# Shaping a minibinder against FAM72

A cysteine sits in a loop of Protein FAM72, from Fungi incertae sedis, with a histidine close by. Around this pair lie small hydrophobic side chains, open backbone and acidic residues, and together they form the site studied here.

The target, possibly one domain of the protein: MHHHFRSKTVCKLNCAHCDNSVCARGMKAMLLADTRIELYSTDVPPFSVQLVGEDYMTQNCQCKIRDVACLTCGNVLGYHITQPCQQCMEACNNGHLWMFHTEAVTSEERLDPEGMFVWWFL

The starting 64-residue minibinder: MSEEEERRLWREVDRAIERGVAEGLSSKETYREVRKILGDSPETREIRYRASKAIWRAKGLAPQ

Folding the sequences together gives this model.
């Protein structure tokens, strides 16, 4: 992994369908089960979103998650990890419990000394 | 809305999702077609959630 500017990149995220602002501190994250899948994650609650549906468990570990949808347009943007499993708690996630699909959001990149790359087993 | 109207809307939405998958549209493009059918009013919010999740499942992008 290259540590240069990517490890310090923080993104403002908007819903890709309606442009509503949903997250001020999105950081790139990867699923360790499939490193080709990239997501944005954040350690702070996002805005203008709603948890929808019931908790469910992921395929690759024992985390419980709920889907997250845009309050404005209803598009599912990602998910919230409501109960991380021990394996994922040991990964480099630094409390990033909110995940966004890269196809569901648009991003505006910024440099931030607190930015970091995040990994999950999900 | 009535149950009959909701079923009619869902059939139309479901056909739009099937077309989007068959034509190789992205999740974003497919959901855009669904929004043309449903609009953005609060009355269709639950159907929009259902449709969005169905698109993600069809694309293999949502956790199962």

All structures and binding effects here are computed, and none has been tested by experiment. Each mutant is built on and compared with the template, meaning the best design so far. Every change is in the binder. The first template is the starting design, which the model cannot place reliably on the target.

1. What does G20A/Y31W/W56R do, with a change in each helix? Result: predicted binding is essentially unchanged. A methyl group in helix 1, a larger ring in helix 2 and a positive charge in helix 3 still leave the binder without a settled position, so there are no contacts to interpret. The starting design remains the template.

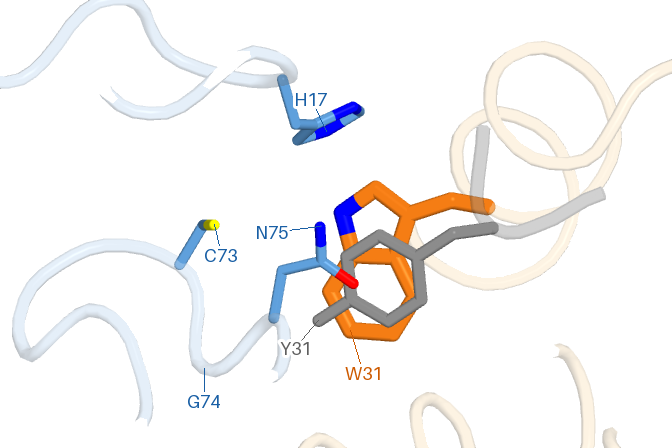
Y31W beside target H17, C73, G74 and N75, with the old side chain gray, the new one orange and the target's residues blue. These views use one predicted model apiece and draw its polar contacts as dashes; the text goes by what most predictions agree on, which may be fewer bonds.

2. How does R35F/Y49H/W56R fare? Result: a large predicted gain. The binder now has a defined pose. F35, in helix 2, rests against target H17 and C73, a plausible home for a nonpolar ring. In helix 3, H49 meets target V52 and G74, while R56 lies against target H101 and forms a salt bridge with E103. W56R brought no gain in mutant 1, so its company seems to matter. All three changes enter the template.

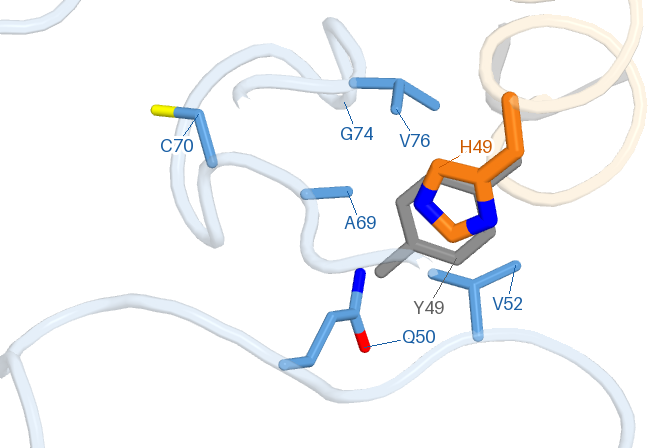
Y49H with target Q50, V52, A69, C70, G74 and V76.

3. What happens with Y31L/R45E/R56Q? Result: predicted binding is sharply reduced, and the pose is lost. In the template, Y31 lies against target H17 and N75 and hydrogen bonds to the backbone of C73 and N75, which leucine's side chain cannot do. Glutamine lacks the charge to pair with target E103. R45 only grazes target Q50 and L71, making the other two changes likelier causes.

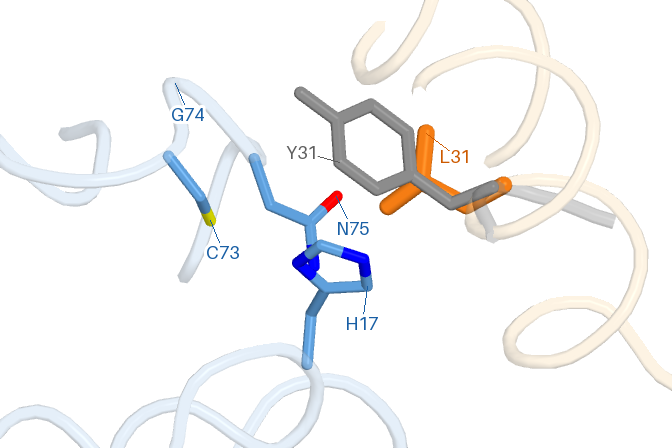
Y31L, overlaid on the earlier pose, near target H17, C73 and N75.

4. And Y31W/F35R/L61R? Result: the set is computed to be strongly unfavorable, with no reliable placement. Both binder rings next to target H17 are altered, one enlarged and the other returned to a flexible, charged arginine. L61, in the loop after helix 3, had been resting on target E103. An arginine there might be expected to pair with that acid, but it does not rescue this mutant.

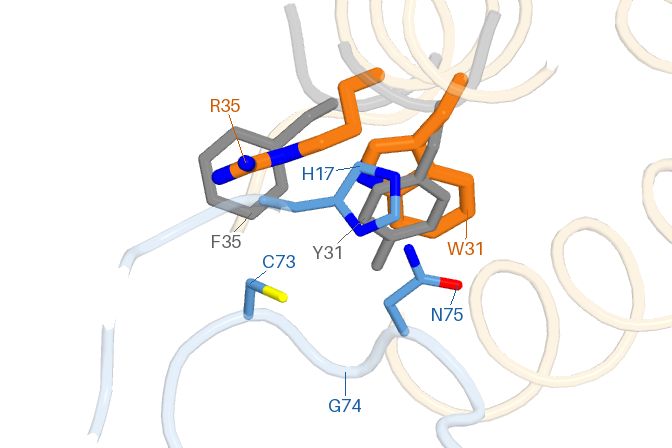
Y31W and F35R beside target H17, C73, G74 and N75.

5. What about F35R/S52N/R56Y? Result: a large predicted loss. The binder no longer settles on the site. In the template, S52 in helix 3 fits against target N75 and V76, hydrogen bonding to N75 and the V76 backbone, and asparagine may be too long for that spot. The F35 ring and the R56 charge go too, so the cause cannot be narrowed down.

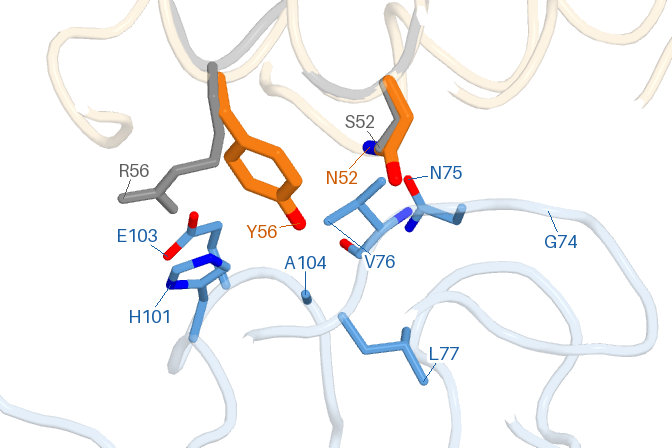
S52N and R56Y, overlaid on the earlier pose, near target N75, V76, H101 and E103.

6. How does K28E/F35P/L61I compare? Result: the calculation strongly disfavors it and finds no dependable pose. K28, in helix 2, had touched target A16 and hydrogen bonded to its backbone, a role glutamate is poorly equipped for. Proline removes the ring covering target H17 and C73 and may also distort the helix. These could easily mask any effect of the milder L61I beside target E103.

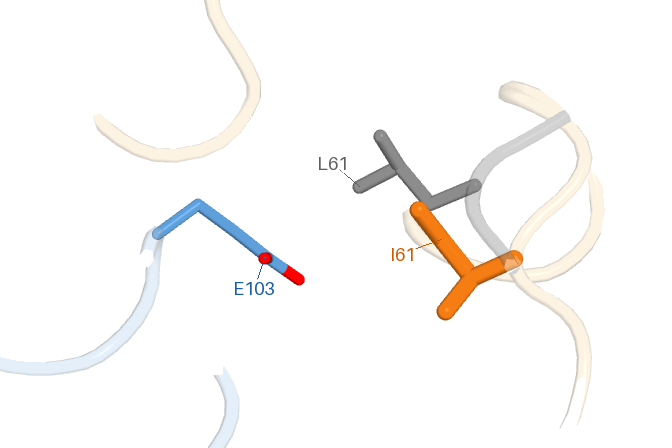
L61I, overlaid on the earlier pose, next to target E103.

7. What does Y31F/R45Y/R50L bring? Result: predicted binding is greatly improved. Where R45 only brushed the target, Y45 in helix 3 lies against Q50, L71 and G74 and hydrogen bonds to Q50 and the C70 backbone. F31 gives up its hydrogen bonds but sits against target H17, C73 and N75. Binder position 50 makes no lasting contact before or after. Elsewhere, R48 gains packing on target C73, while K28 leaves target A16 and H49 leaves target G74. Y45 looks the likeliest contributor, though nothing isolates it. This mutant becomes the template.

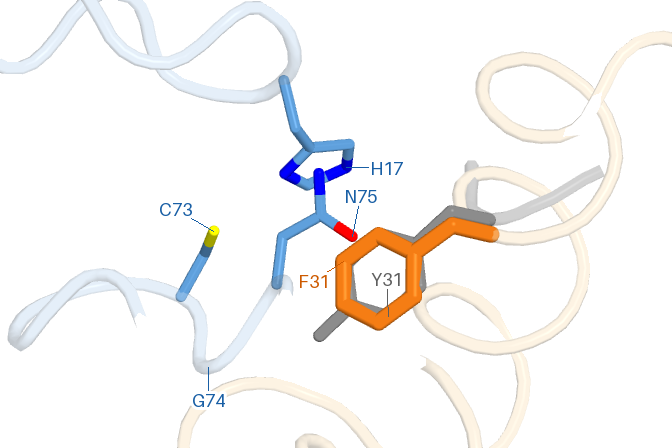
Y31F beside target H17, C73, G74 and N75.

8. What is the effect of R48A/L61R/P63S? Result: it is computed to be highly unfavorable, and the pose disappears. R48 reaches from helix 3 to hydrogen bond with the backbone of target T72 and C73. Arginine suits exposed backbone carbonyls, and alanine can neither reach nor bond to them. P63 barely meets target Q59, but L61R also alters the contact with target E103 and may share the blame.

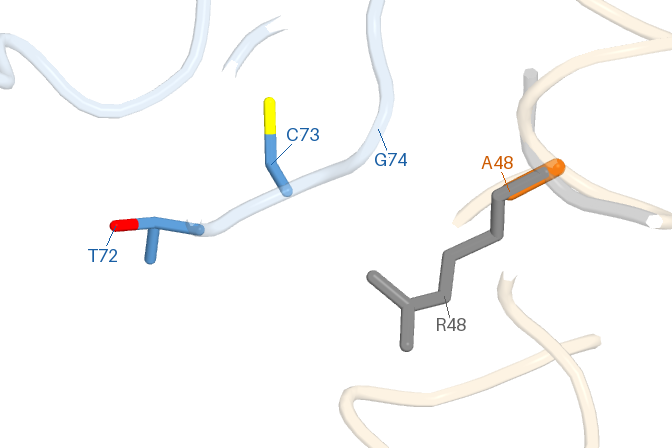
R48A, overlaid on the earlier pose, near target T72, C73 and G74.

9. How about R32I/R56L/L61R? Result: predicted binding is greatly reduced, with no trustworthy pose. R32, in helix 2, only skims target H17. R56 does much more, hydrogen bonding to target H101 and pairing with E103, and leucine can do neither. The mutant in effect swaps the leucine and arginine near target E103, which suggests that a positive charge there needs the right position.

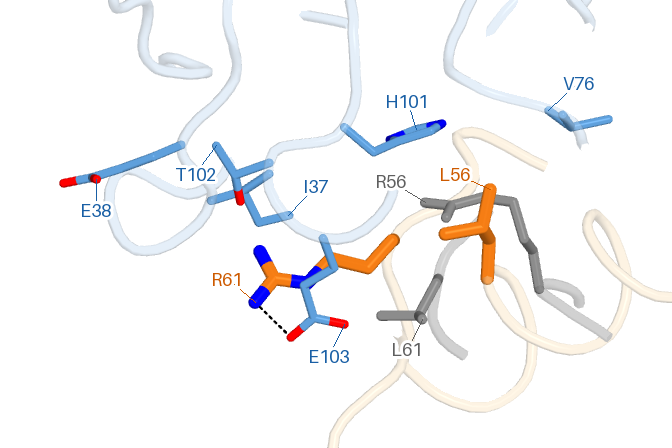
R56L and L61R with target V76, H101, T102 and E103.

10. What follows from Y45F/H49Q/K53M, all in helix 3? Result: a large predicted loss, although the binder keeps a pose. F45 still touches target L71 and G74, but without the hydroxyl it loses the hydrogen bonds to Q50 and C70. Q49 keeps target V52, adds A69 and G74, and bonds to Q50 itself. M53 trades a salt bridge with target D67 for packing on V52 and V76, and R48 stops packing on target C73. The new contacts apparently cannot replace the lost ones.

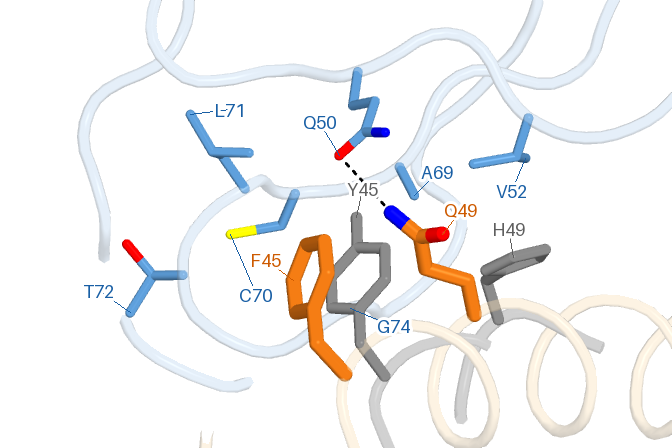
Y45F and H49Q with target Q50, V52, A69, C70, L71 and G74.

11. Where does F31W/F35R/Y45R lead? Result: it is strongly disfavored by the calculation. The binder stays docked, and W31 adds target G74 to the contacts F31 had. However, R35 keeps only target C73, losing H17, and R45 merely brushes target Q50. Binder K28, H49 and K53 pick up packing on target H17, G74 and V76, respectively, but this seems a poor exchange for the rings at 35 and 45.

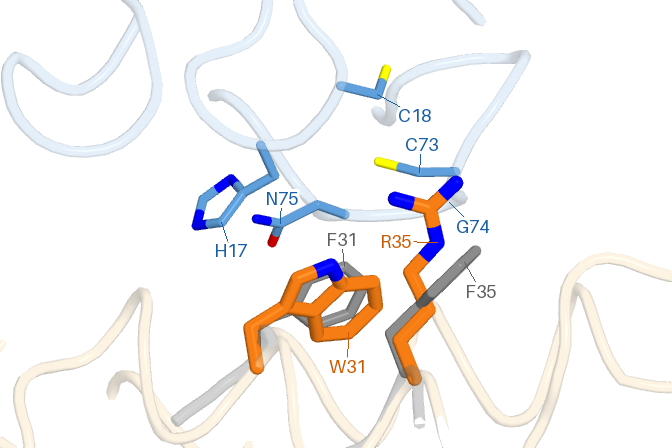
F31W and F35R beside target H17, C18, C73, G74 and N75.

12. What comes of S27P/R56G/A62M? Result: predicted binding falls steeply, and no pose holds. S27, in helix 2, hardly touches target E103, and A62, in the tail, has no steady contact. The clearest casualty is the R56 side chain that engaged target H101 and E103. Proline and glycine may also loosen the helices they sit in.

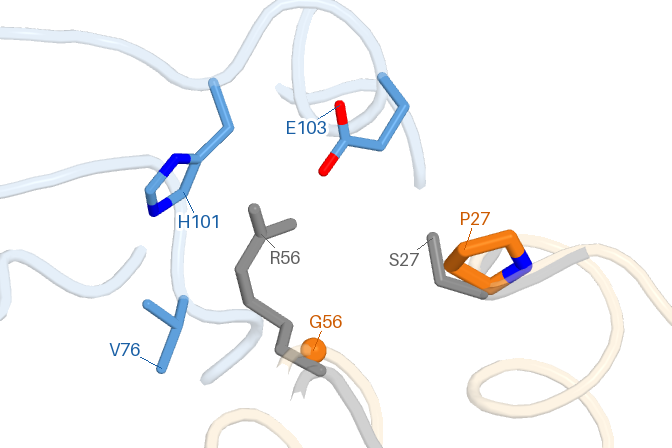
R56G and S27P, overlaid on the earlier pose, near target V76, H101 and E103.

13. And F31W/Y45R/H49Y? Result: the combination is computed to be very unfavorable. A pose survives, with W31 again adding target G74 and Y49 touching target V52 as histidine did. R45 hydrogen bonds to target Q50 but loses the tyrosine's packing and its bond to the C70 backbone. F35 is intact this time, so suspicion falls on the F31W/Y45R pair shared with mutant 11, though H49Y is not cleared.

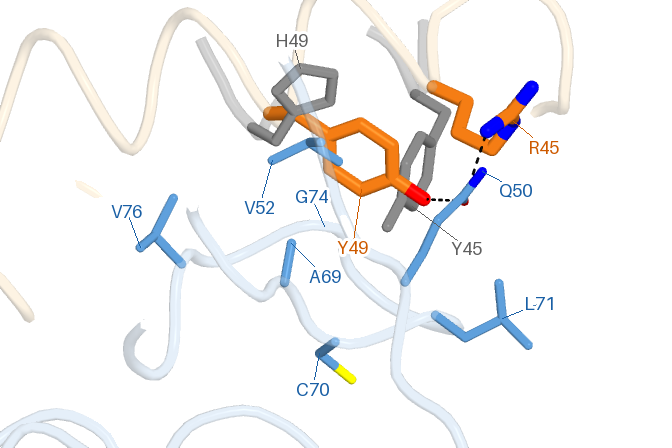
H49Y and Y45R with target Q50, V52, C70, L71 and G74.

14. How does S27R/F31M/S52L perform? Result: a large predicted loss, leaving the placement uncertain. Leucine is bulkier than S52 and cannot make its hydrogen bonds to target N75 and V76. Methionine replaces the flat ring against target H17, C73 and N75 with a flexible chain. Any attraction between R27 and target E103 appears not to compensate.

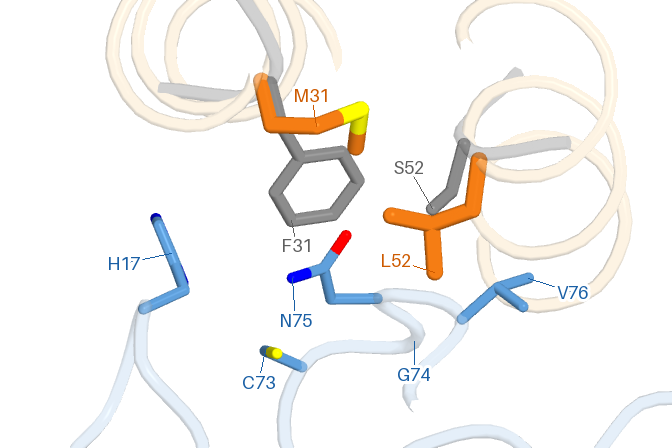
S52L and F31M, overlaid on the earlier pose, near target H17, C73, N75 and V76.

15. What does H49Q/K53F/R56E do? Result: predicted binding is heavily reduced, and the binder has no clear position. F53 cannot form the salt bridge to target D67, and E56 would face target E103 with a like charge. Q49, replacing the histidine on target V52, was compatible with a pose in mutant 10, so the lost charge pairs are the more probable explanation.

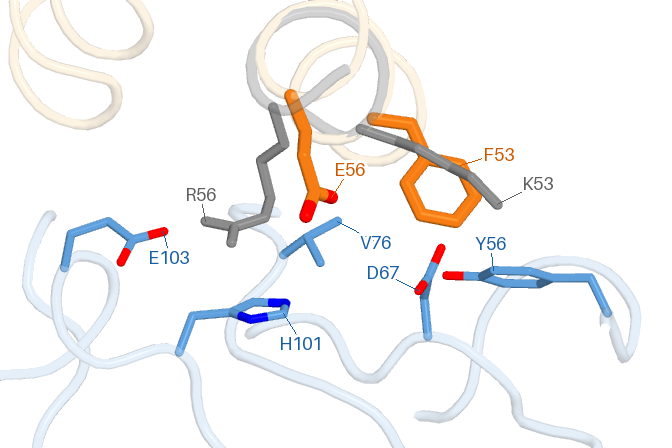
R56E and K53F, overlaid on the earlier pose, near target D67, H101 and E103.

16. What happens with F31Y/K53E/R56M? Result: the calculation strongly disfavors it, and the pose is gone. Tyrosine at 31 sat against target H17 and N75 in an earlier template, so it is an unlikely sole cause. E53 would bring a negative charge to target D67, and neutral M56 cannot pair with target E103. Once more, the salt bridges from helix 3 are removed together.

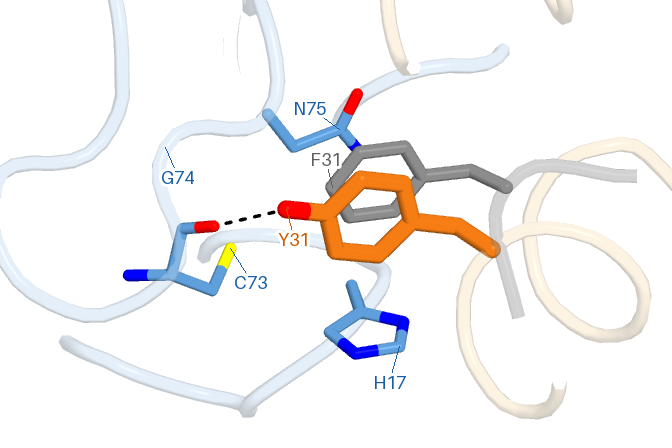
F31Y beside target H17, C73, G74 and N75.

The best design overall is mutant 7, which carries Y31F/R35F/R45Y/Y49H/R50L/W56R. It has a confidently modeled interface, and its predicted binding is greatly improved over the start.

Its sequence: MSEEEERRLWREVDRAIERGVAEGLSSKETFREVFKILGDSPETYEIRHLASKAIRRAKGLAPQ

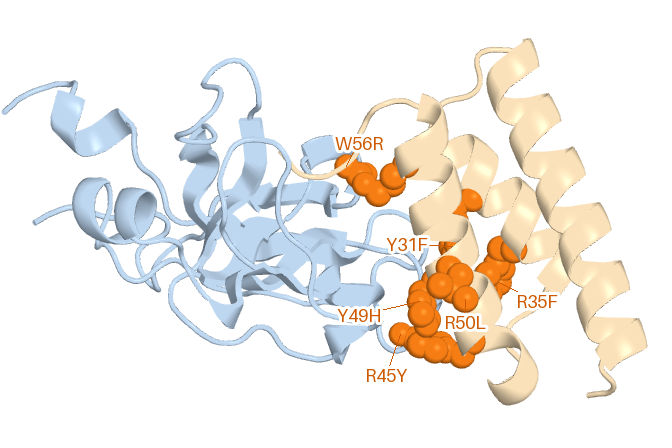
The final complex, with the target pale blue, the binder pale orange and side chains that differ from the start as orange spheres.

So what does this target want? Changes always came in groups, so preferences at single positions are inferences. The predictions favor aromatic rings at binder positions 31 and 35, best seen with phenylalanines covering target H17 and C73. At 45 they favor tyrosine, whose ring packs on target L71 and G74 while its hydroxyl can reach Q50 and the C70 backbone.

Further along helix 3, they favor arginine at 48 for the target's T72 and C73 backbone, histidine at 49 against target V52, and a small hydrogen-bonding serine at 52 for target N75 and V76. Positive charges at binder 53 and 56 match target D67 and E103, with binder L61 resting alongside E103.

The predictions argue against neutral or acidic residues at 53 and 56, larger side chains at 52, arginine at 35, 45 or 61, and proline in helix 2. Extra packing does not make up for these preferred contacts in the mutants tried.